# A nanobody against an ABC-type quaternary amine transporter

A loop tryptophan is the landmark of this site on the target, a bacterial ABC-type quaternary amine transporter. The site also includes a stretch of nonpolar side chains and a cluster of arginines. The binder is a nanobody, numbered sequentially along its chain rather than by an antibody scheme. All structures and effects on binding here are a model's informed guesses, not measurements.

Target sequence: MIPVLKNINLDIQQGEFISLVGPSGCGKTTTLRIIADLISPSSGTVLIGGQTPRQARLQRRYGMVFQSAVLYDWRTVIKNVMLPLEIMKLPRQEQLQRAEAMLDMVGLKDYATHYPGQLSGGMQQRVGIARALALKPDILLMDEPFSALDEFTREKLHEDLLQIWQKTHKTIVFVTHNIAEAVYLSDRVCVMSPHPGRISNIIEIGLPRPRNPQAKTSATFSAYVNLVRSSFEGV

Starting nanobody: QVQLVESGGGLVQAGDSLRLSCAASGRTDSIDELGWFRQAPGKERERVASILLSDDSTDYADSVKGRFTISRDNAKRTLYLQMNTLKPEDTAVYYCAAFELFFPPYWGQGTQVTVSS

Predicted structure:
């Protein structure tokens, strides 16, 4: 049963990195799926750079990364990354060149001819990110993309994602249960509460860009983490 | 939402032919690829054949090449799998799948194919 969502109104700015956080059942994944046009909202309005979710989906304006990488096991790594480009009928040489560039960007250049079953979970997620970026989407939607990964792999992927975002300034919507992850990555953290699923607070994160991993030990970072955590308690 | 309903399964003898059908309904305008998968008891689901909707290019598992043919009728929103020269090892539940780029696939409920020796 999909949780009931009441009056979800969210205006995501172009180039913004926004996270959705909240306890299980609060509707954060459901909200992401509304943004992706996978389901219709019960009420409320979502705009992404001035467009509806359906307009964005039909115009191929977004890439998506799920907690499970959703790779095609019968395709090699490079062919998984090429798939969006095949669908858009780009010339084969351009498909290969872009896919190789995206694999290089996520540090998997040497694994192009491997199959997903030969990769670690972290490597599969990097292939998923490369595939999502291959069409050069305006919007990147991420549903707990690092939750199944060990801490070191997660930290490296945080830095990789921020470097990509900083270079391209894509709009990112990032669903996570990890408060520290949300604070570190995002411009805004959207706190969701259950029963009914709703936005209970939006917290602007004033940490400097580019993010510095050493910031995670700072008093300022801890203060933002505590502010987000206390927002759950104030519902 | 996309809904997929398979039909055409049954019990046949080795060497026989069957044709499976999959009717698609709902929001199909964003589907990029269609496929047939199968799952034998105690085994993982495996791809049998797929067709990319942008250019109708097809891809087949090695175990079925030359024997199976995937096709579609866009006007009827129907996917087909023509299965010729069936073998006992083709016995499985056959699933229709629809793929939208980046999203989890949509699955039908499956149709049983049993090939007796």

At the outset, the nanobody's Phe37, Arg47 and Phe99 surround target Trp74. Its CDR3 loop covers the nonpolar stretch, while CDR1 faces the arginines. Each trial modifies the current lead, initially the starting design, and is judged against it. Swapped residues always belong to the nanobody, and their partners to the target.

## CDR3 and the flanking loops

Trial 1 swaps Phe102 to Tyr in CDR3, where the ring lies against target Gly63, Met64, Pro84, Arg131 and Ala132. The variant is about as good a predicted binder, and the lead stays. Tyrosine keeps these partners except Pro84, suggesting that the pocket tolerates a hydroxyl without rewarding it.

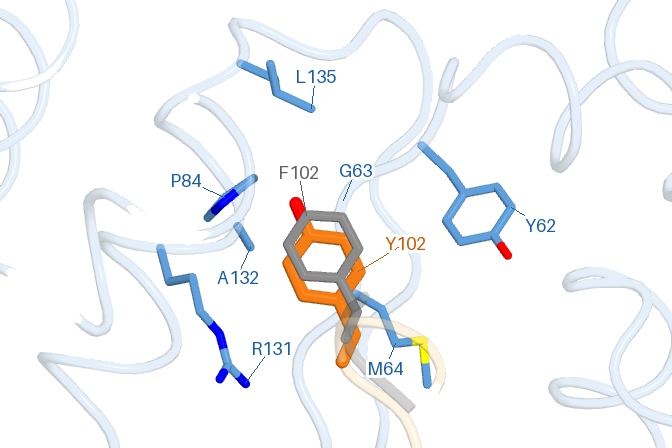
Phe102 to Tyr near target Met64, Pro84 and Arg131, with the old side chain gray, the new one orange and target residues blue. Throughout, dashed lines are the polar contacts of just the one model drawn; the text follows the consensus of the predictions, so the two can differ.

Trial 2 pairs Ser30 to Ala in CDR1 with Leu52 to Tyr in CDR2. The serine grazes target Arg57, and the leucine skims Leu83, Glu86 and Ile87. This is a much poorer predicted binder, with no reliable placement on the target. Tyrosine may be too bulky here, though either swap could be responsible.

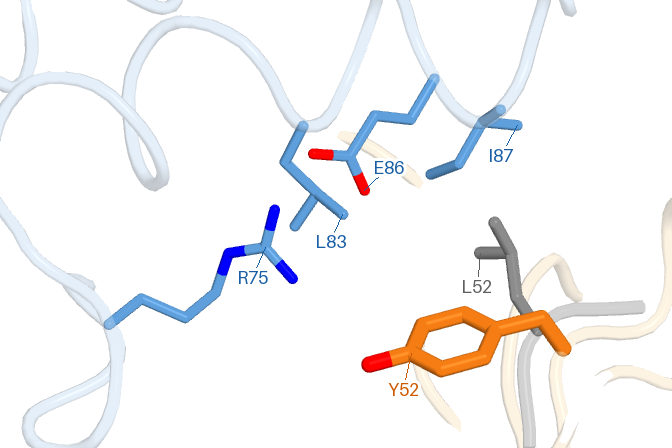
Leu52 to Tyr beside target Leu83, Glu86 and Ile87.

Trial 3 changes Leu101 to Trp and Pro104 to Ile, both in CDR3. The leucine nestles against target Leu83, Pro84 and Ile87, and the proline rests on Phe66. A much poorer predicted binder results, its docking uncertain. The large indole may not fit the space that leucine fills, but the swaps cannot be separated.

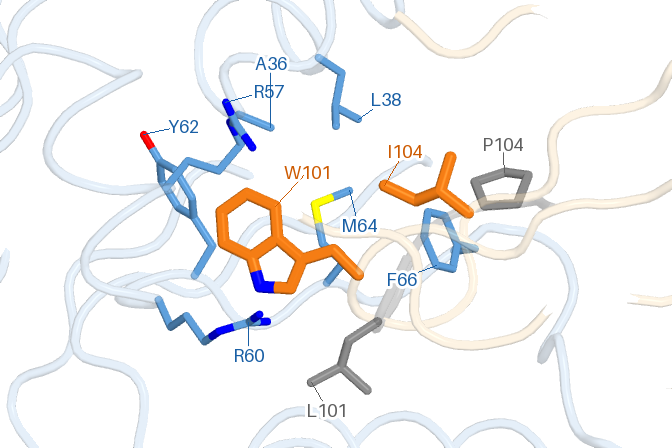
Leu101 to Trp and Pro104 to Ile, with target Leu38, Tyr62 and Phe66.

Trial 4 combines Asp32 to Glu with Phe102 to Asn. CDR1's Asp32 forms a salt bridge with target Arg60 and touches Ile87, while Phe102 fills the pocket by Met64. The pair gives a much poorer predicted binder and no trustworthy pose. A small amide is probably a weak substitute for the ring, and the longer acid may misalign the bridge.

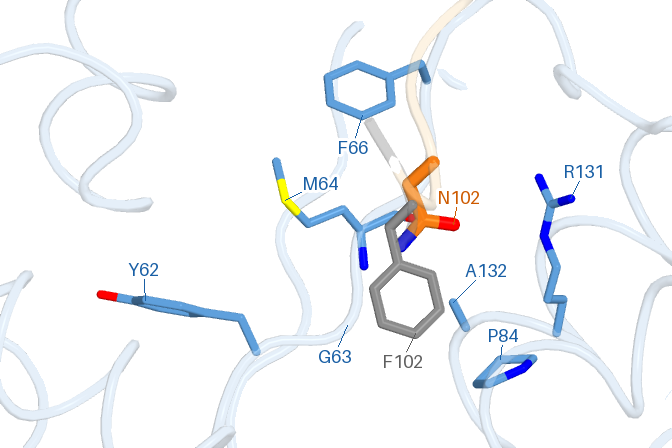
Phe102 to Asn among target Met64, Pro84 and Arg131.

Trial 5 takes Ser54 to Thr and Pro104 to Val. The CDR2 serine is linked to target Lys89 by a backbone hydrogen bond, and the proline meets Phe66. The variant is a poorer predicted binder, with no settled position. Both new side chains branch close to the backbone, which might disturb either loop.

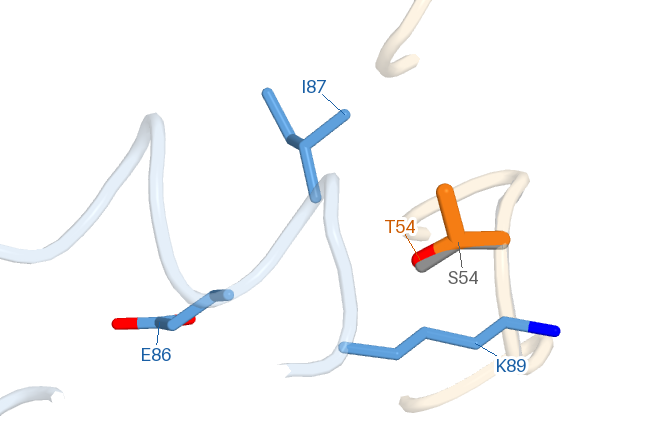
Ser54 to Thr near target Glu86, Ile87 and Lys89, with the variant laid onto the earlier design's pose.

Trial 6 swaps Phe103 to Gly, removing a CDR3 ring that contacts target Ala36, Leu38, Tyr62, Met64 and Phe66. This alone makes a much poorer predicted binder, which cannot be placed reliably. Glycine presumably leaves the nonpolar patch uncovered and loosens the loop.

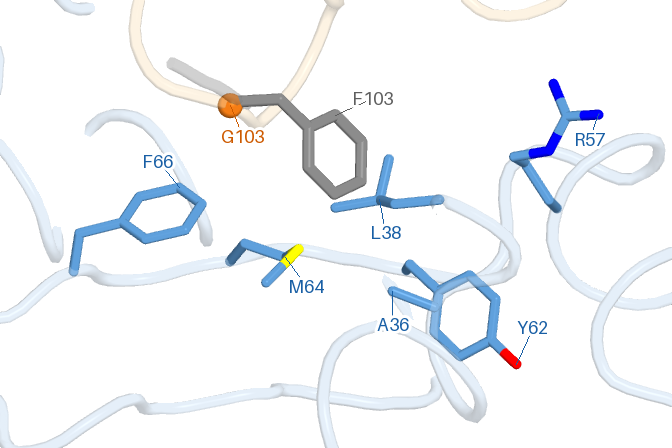
Phe103 to Gly beside target Leu38, Met64 and Phe66.

Trial 7 brings three CDR3 swaps: Glu100 to Gly, Leu101 to Phe and Tyr106 to Gln. The glutamate pairs with target Arg57, the leucine sits by Leu83, Pro84 and Ile87, and the tyrosine brushes Leu38. Together they yield a poorer predicted binder of uncertain orientation. A lost salt bridge and crowding at position 101 are both plausible causes.

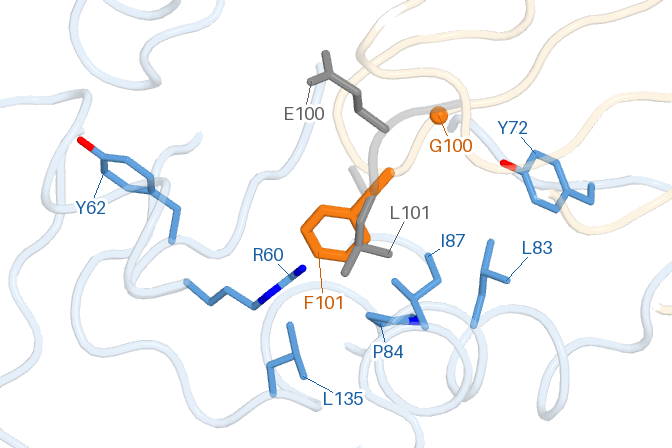
Leu101 to Phe and Glu100 to Gly, with target Arg60, Leu83 and Ile87.

Trial 8 changes only Glu100 to Asp, shortening the partner of target Arg57. The design is a poorer predicted binder, and its pose is unresolved. Since the charge is preserved, reach or geometry likely matters too.

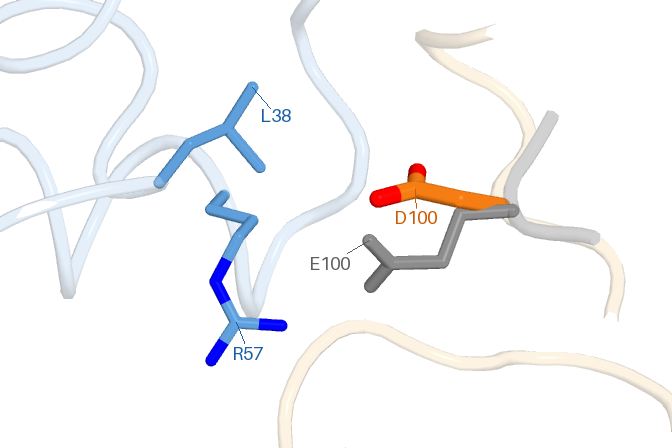
Glu100 to Asp near target Leu38 and Arg57.

Trial 9 combines Ser30 to Gly, Phe102 to Tyr and Pro104 to Glu. The old residues respectively graze target Arg57, fill the Met64 pocket and rest on Phe66. The combination is a better predicted binder and becomes the current lead. Gly30 lightly touches Arg57 and Arg60, Tyr102 lies on Gly63, Met64 and Ala132, and Glu104 just reaches Val70. The nanobody's Leu101 also gains target Arg131. Tyr102 made little difference alone, so the other swaps or the combination probably matter, though these contacts do not show how.

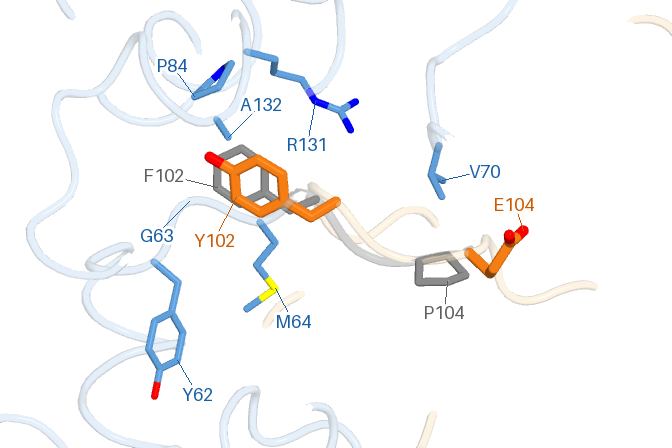
Phe102 to Tyr and Pro104 to Glu, with target Met64, Val70 and Ala132.

## CDR1, CDR2 and the charged rim

Trial 10 swaps Gly30 to Ile, where glycine skims target Arg57 and Arg60. The outcome is a poorer predicted binder. Isoleucine finds no stable partner, the nanobody's Arg27 and Asp29 lose their salt bridges to target Asp37 and Arg54, and Leu101 loses Arg131. Branching next to the backbone may push CDR1 out of position.

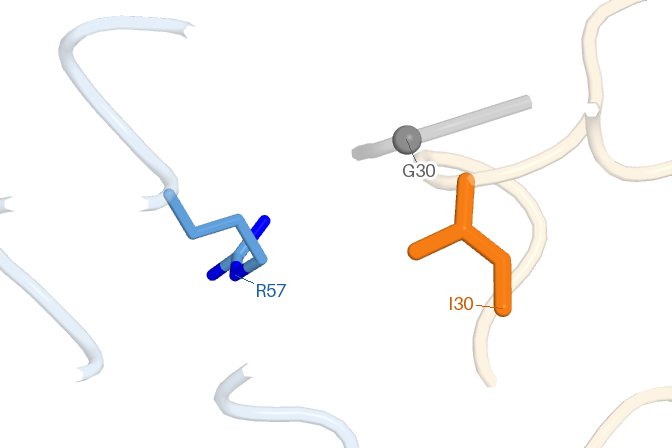
Gly30 to Ile beside target Arg57.

Trial 11 makes the swaps Ser50 to Arg, Ser54 to Pro and Tyr102 to Phe. Ser50 lightly contacts target Trp74, Ser54 has its backbone bond to Lys89, and Tyr102 occupies the Met64 pocket. This variant is a much poorer predicted binder, lacking a dependable pose. Phenylalanine served about equally well earlier, so suspicion falls on CDR2: arginine may crowd Trp74, and proline restricts the backbone.

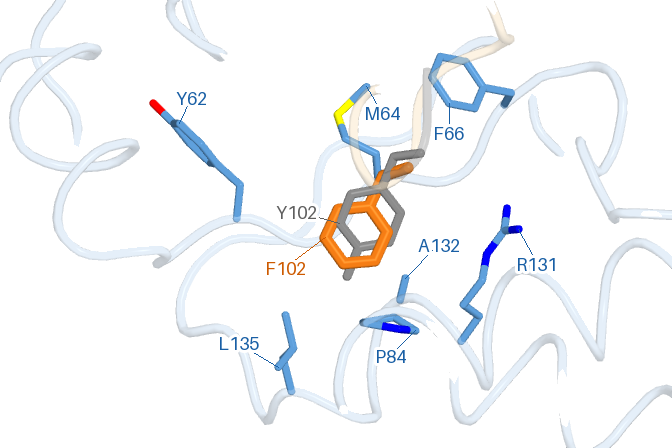
Tyr102 to Phe among target Met64, Pro84 and Arg131.

Trial 12 changes Asp55 to Thr, at a CDR2 position with no consistent target contact. The result is a better predicted binder and takes over as the current lead. Thr55 lightly touches target Glu86 and Lys89, while the nanobody's Leu52 settles against Glu86 and Ser54 against Ile87. Removing a negative charge near Glu86 may let the loop draw closer.

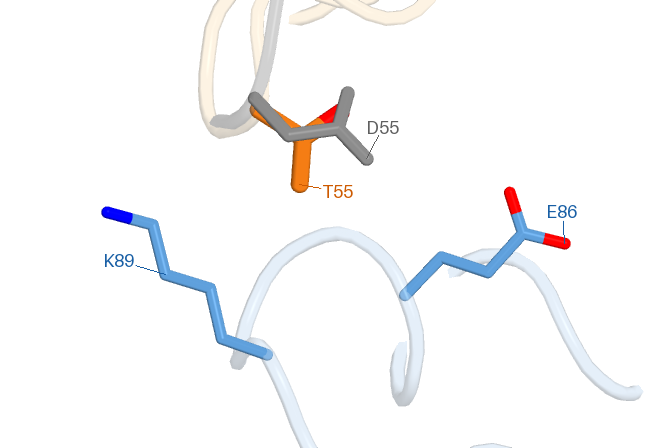
Asp55 to Thr near target Glu86 and Lys89.

Trial 13 swaps Asp29 to Glu in CDR1, where the aspartate now pairs with target Arg57. It is neither a better nor a poorer predicted binder, so the lead is unchanged. Glutamate only brushes Arg57, which suggests that this particular bridge contributes little.

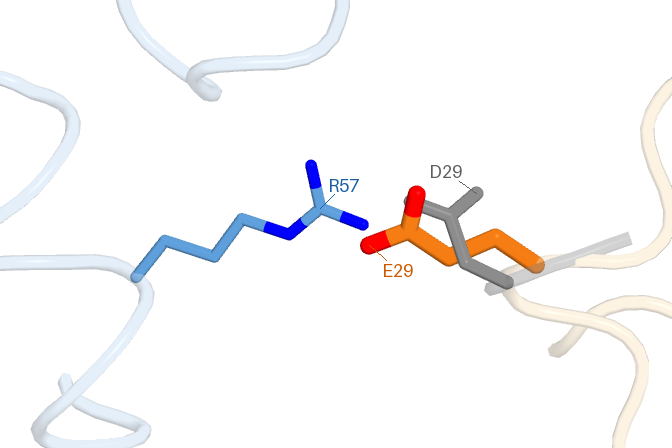
Asp29 to Glu beside target Arg57.

## The nonpolar stretch and its edge

Trial 14 pairs Gly30 to Leu with Phe103 to Leu. The glycine grazes target Arg57, and the ring covers Leu38, Met64 and Phe66. A better predicted binder emerges, and both swaps enter the current lead. Leu30 lies along Arg57 and Leu58, and Leu103 retains Leu38 and Phe66, although Leu101 loses Arg131. Leucine branches farther out than isoleucine, perhaps letting it pack without displacing CDR1, but neither swap is tested alone.

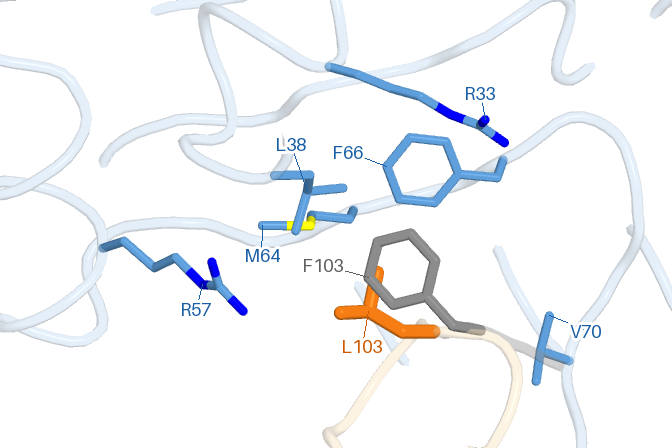
Phe103 to Leu among target Leu38, Met64 and Phe66.

Trial 15 changes Arg27 to Lys, Leu101 to Asp and Tyr102 to Arg. CDR1's Arg27 bridges to target Asp37, close to the like charges of Arg54 and Arg57. Leu101 contacts Leu83, Pro84 and Ile87, and Tyr102 contacts Gly63, Met64, Arg131 and Ala132. The trio is a much poorer predicted binder, with no credible docking. Burying charges against largely nonpolar surface is the likeliest cost.

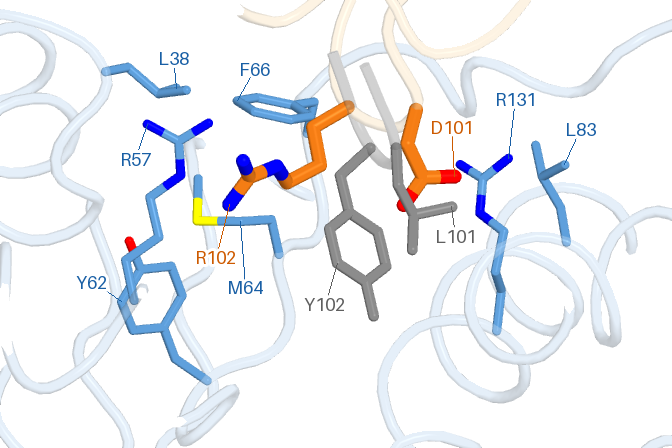
Tyr102 to Arg and Leu101 to Asp, with target Met64, Leu83 and Arg131.

Trial 16 swaps Tyr102 to Val, replacing the ring that spans target Gly63, Met64, Arg131 and Ala132. This too is a much poorer predicted binder. Valine reaches only Met64 and Phe66, and the nanobody's Leu101 trades Ile87 for Arg131. A small nonpolar side chain apparently cannot fill this pocket.

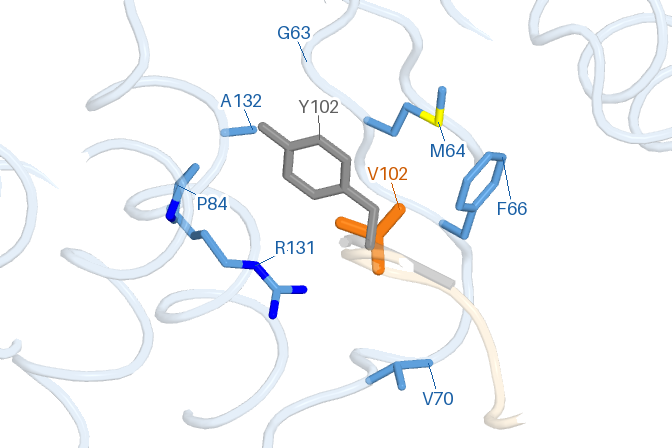
Tyr102 to Val near target Met64, Phe66 and Arg131.

## What the site wants

The best design comes from trial 14 and carries Leu30, Thr55, Tyr102, Leu103 and Glu104. It is a much better predicted binder than the start, with a confidently modelled interface.

Final nanobody: QVQLVESGGGLVQAGDSLRLSCAASGRTDLIDELGWFRQAPGKERERVASILLSTDSTDYADSVKGRFTISRDNAKRTLYLQMNTLKPEDTAVYYCAAFELYLEPYWGQGTQVTVSS

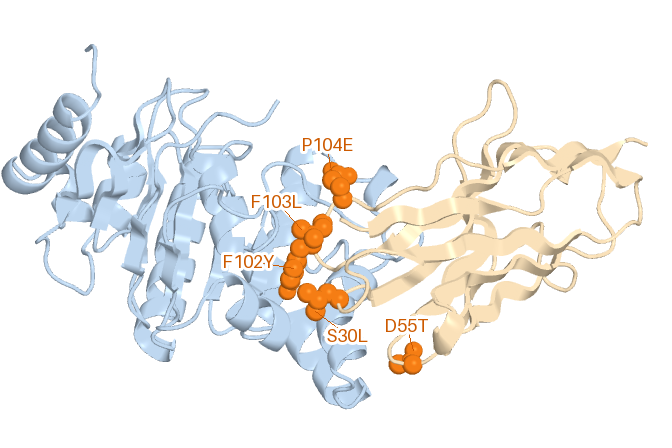
The final complex, with the target pale blue, the nanobody pale orange and side chains that differ from the start as orange spheres.

The predictions favor a nonpolar CDR3 core: an aromatic ring at 102 against target Met64 and Ala132, and leucine or phenylalanine at 103 over Leu38 and Phe66. Leu101 covers target Leu83, Pro84 and Ile87, though its replacements appear only alongside other swaps. The nanobody's Phe37, Arg47 and Phe99 hold target Trp74 and remain untested.

At the rim, the predictions favor glutamate at 100 for target Arg57 and neutral threonine at 55 near Glu86. The best design also places Leu30 against target Leu58 and keeps the salt bridges from Arg27, Asp29 and Asp32 to target Asp37, Arg54 and Arg60. The single swaps argue against valine at 102, glycine at 103, aspartate at 100 and isoleucine at 30. Less certainly, the combined swaps warn against charges at 101 and 102 and added bulk at 50, 52 and 101.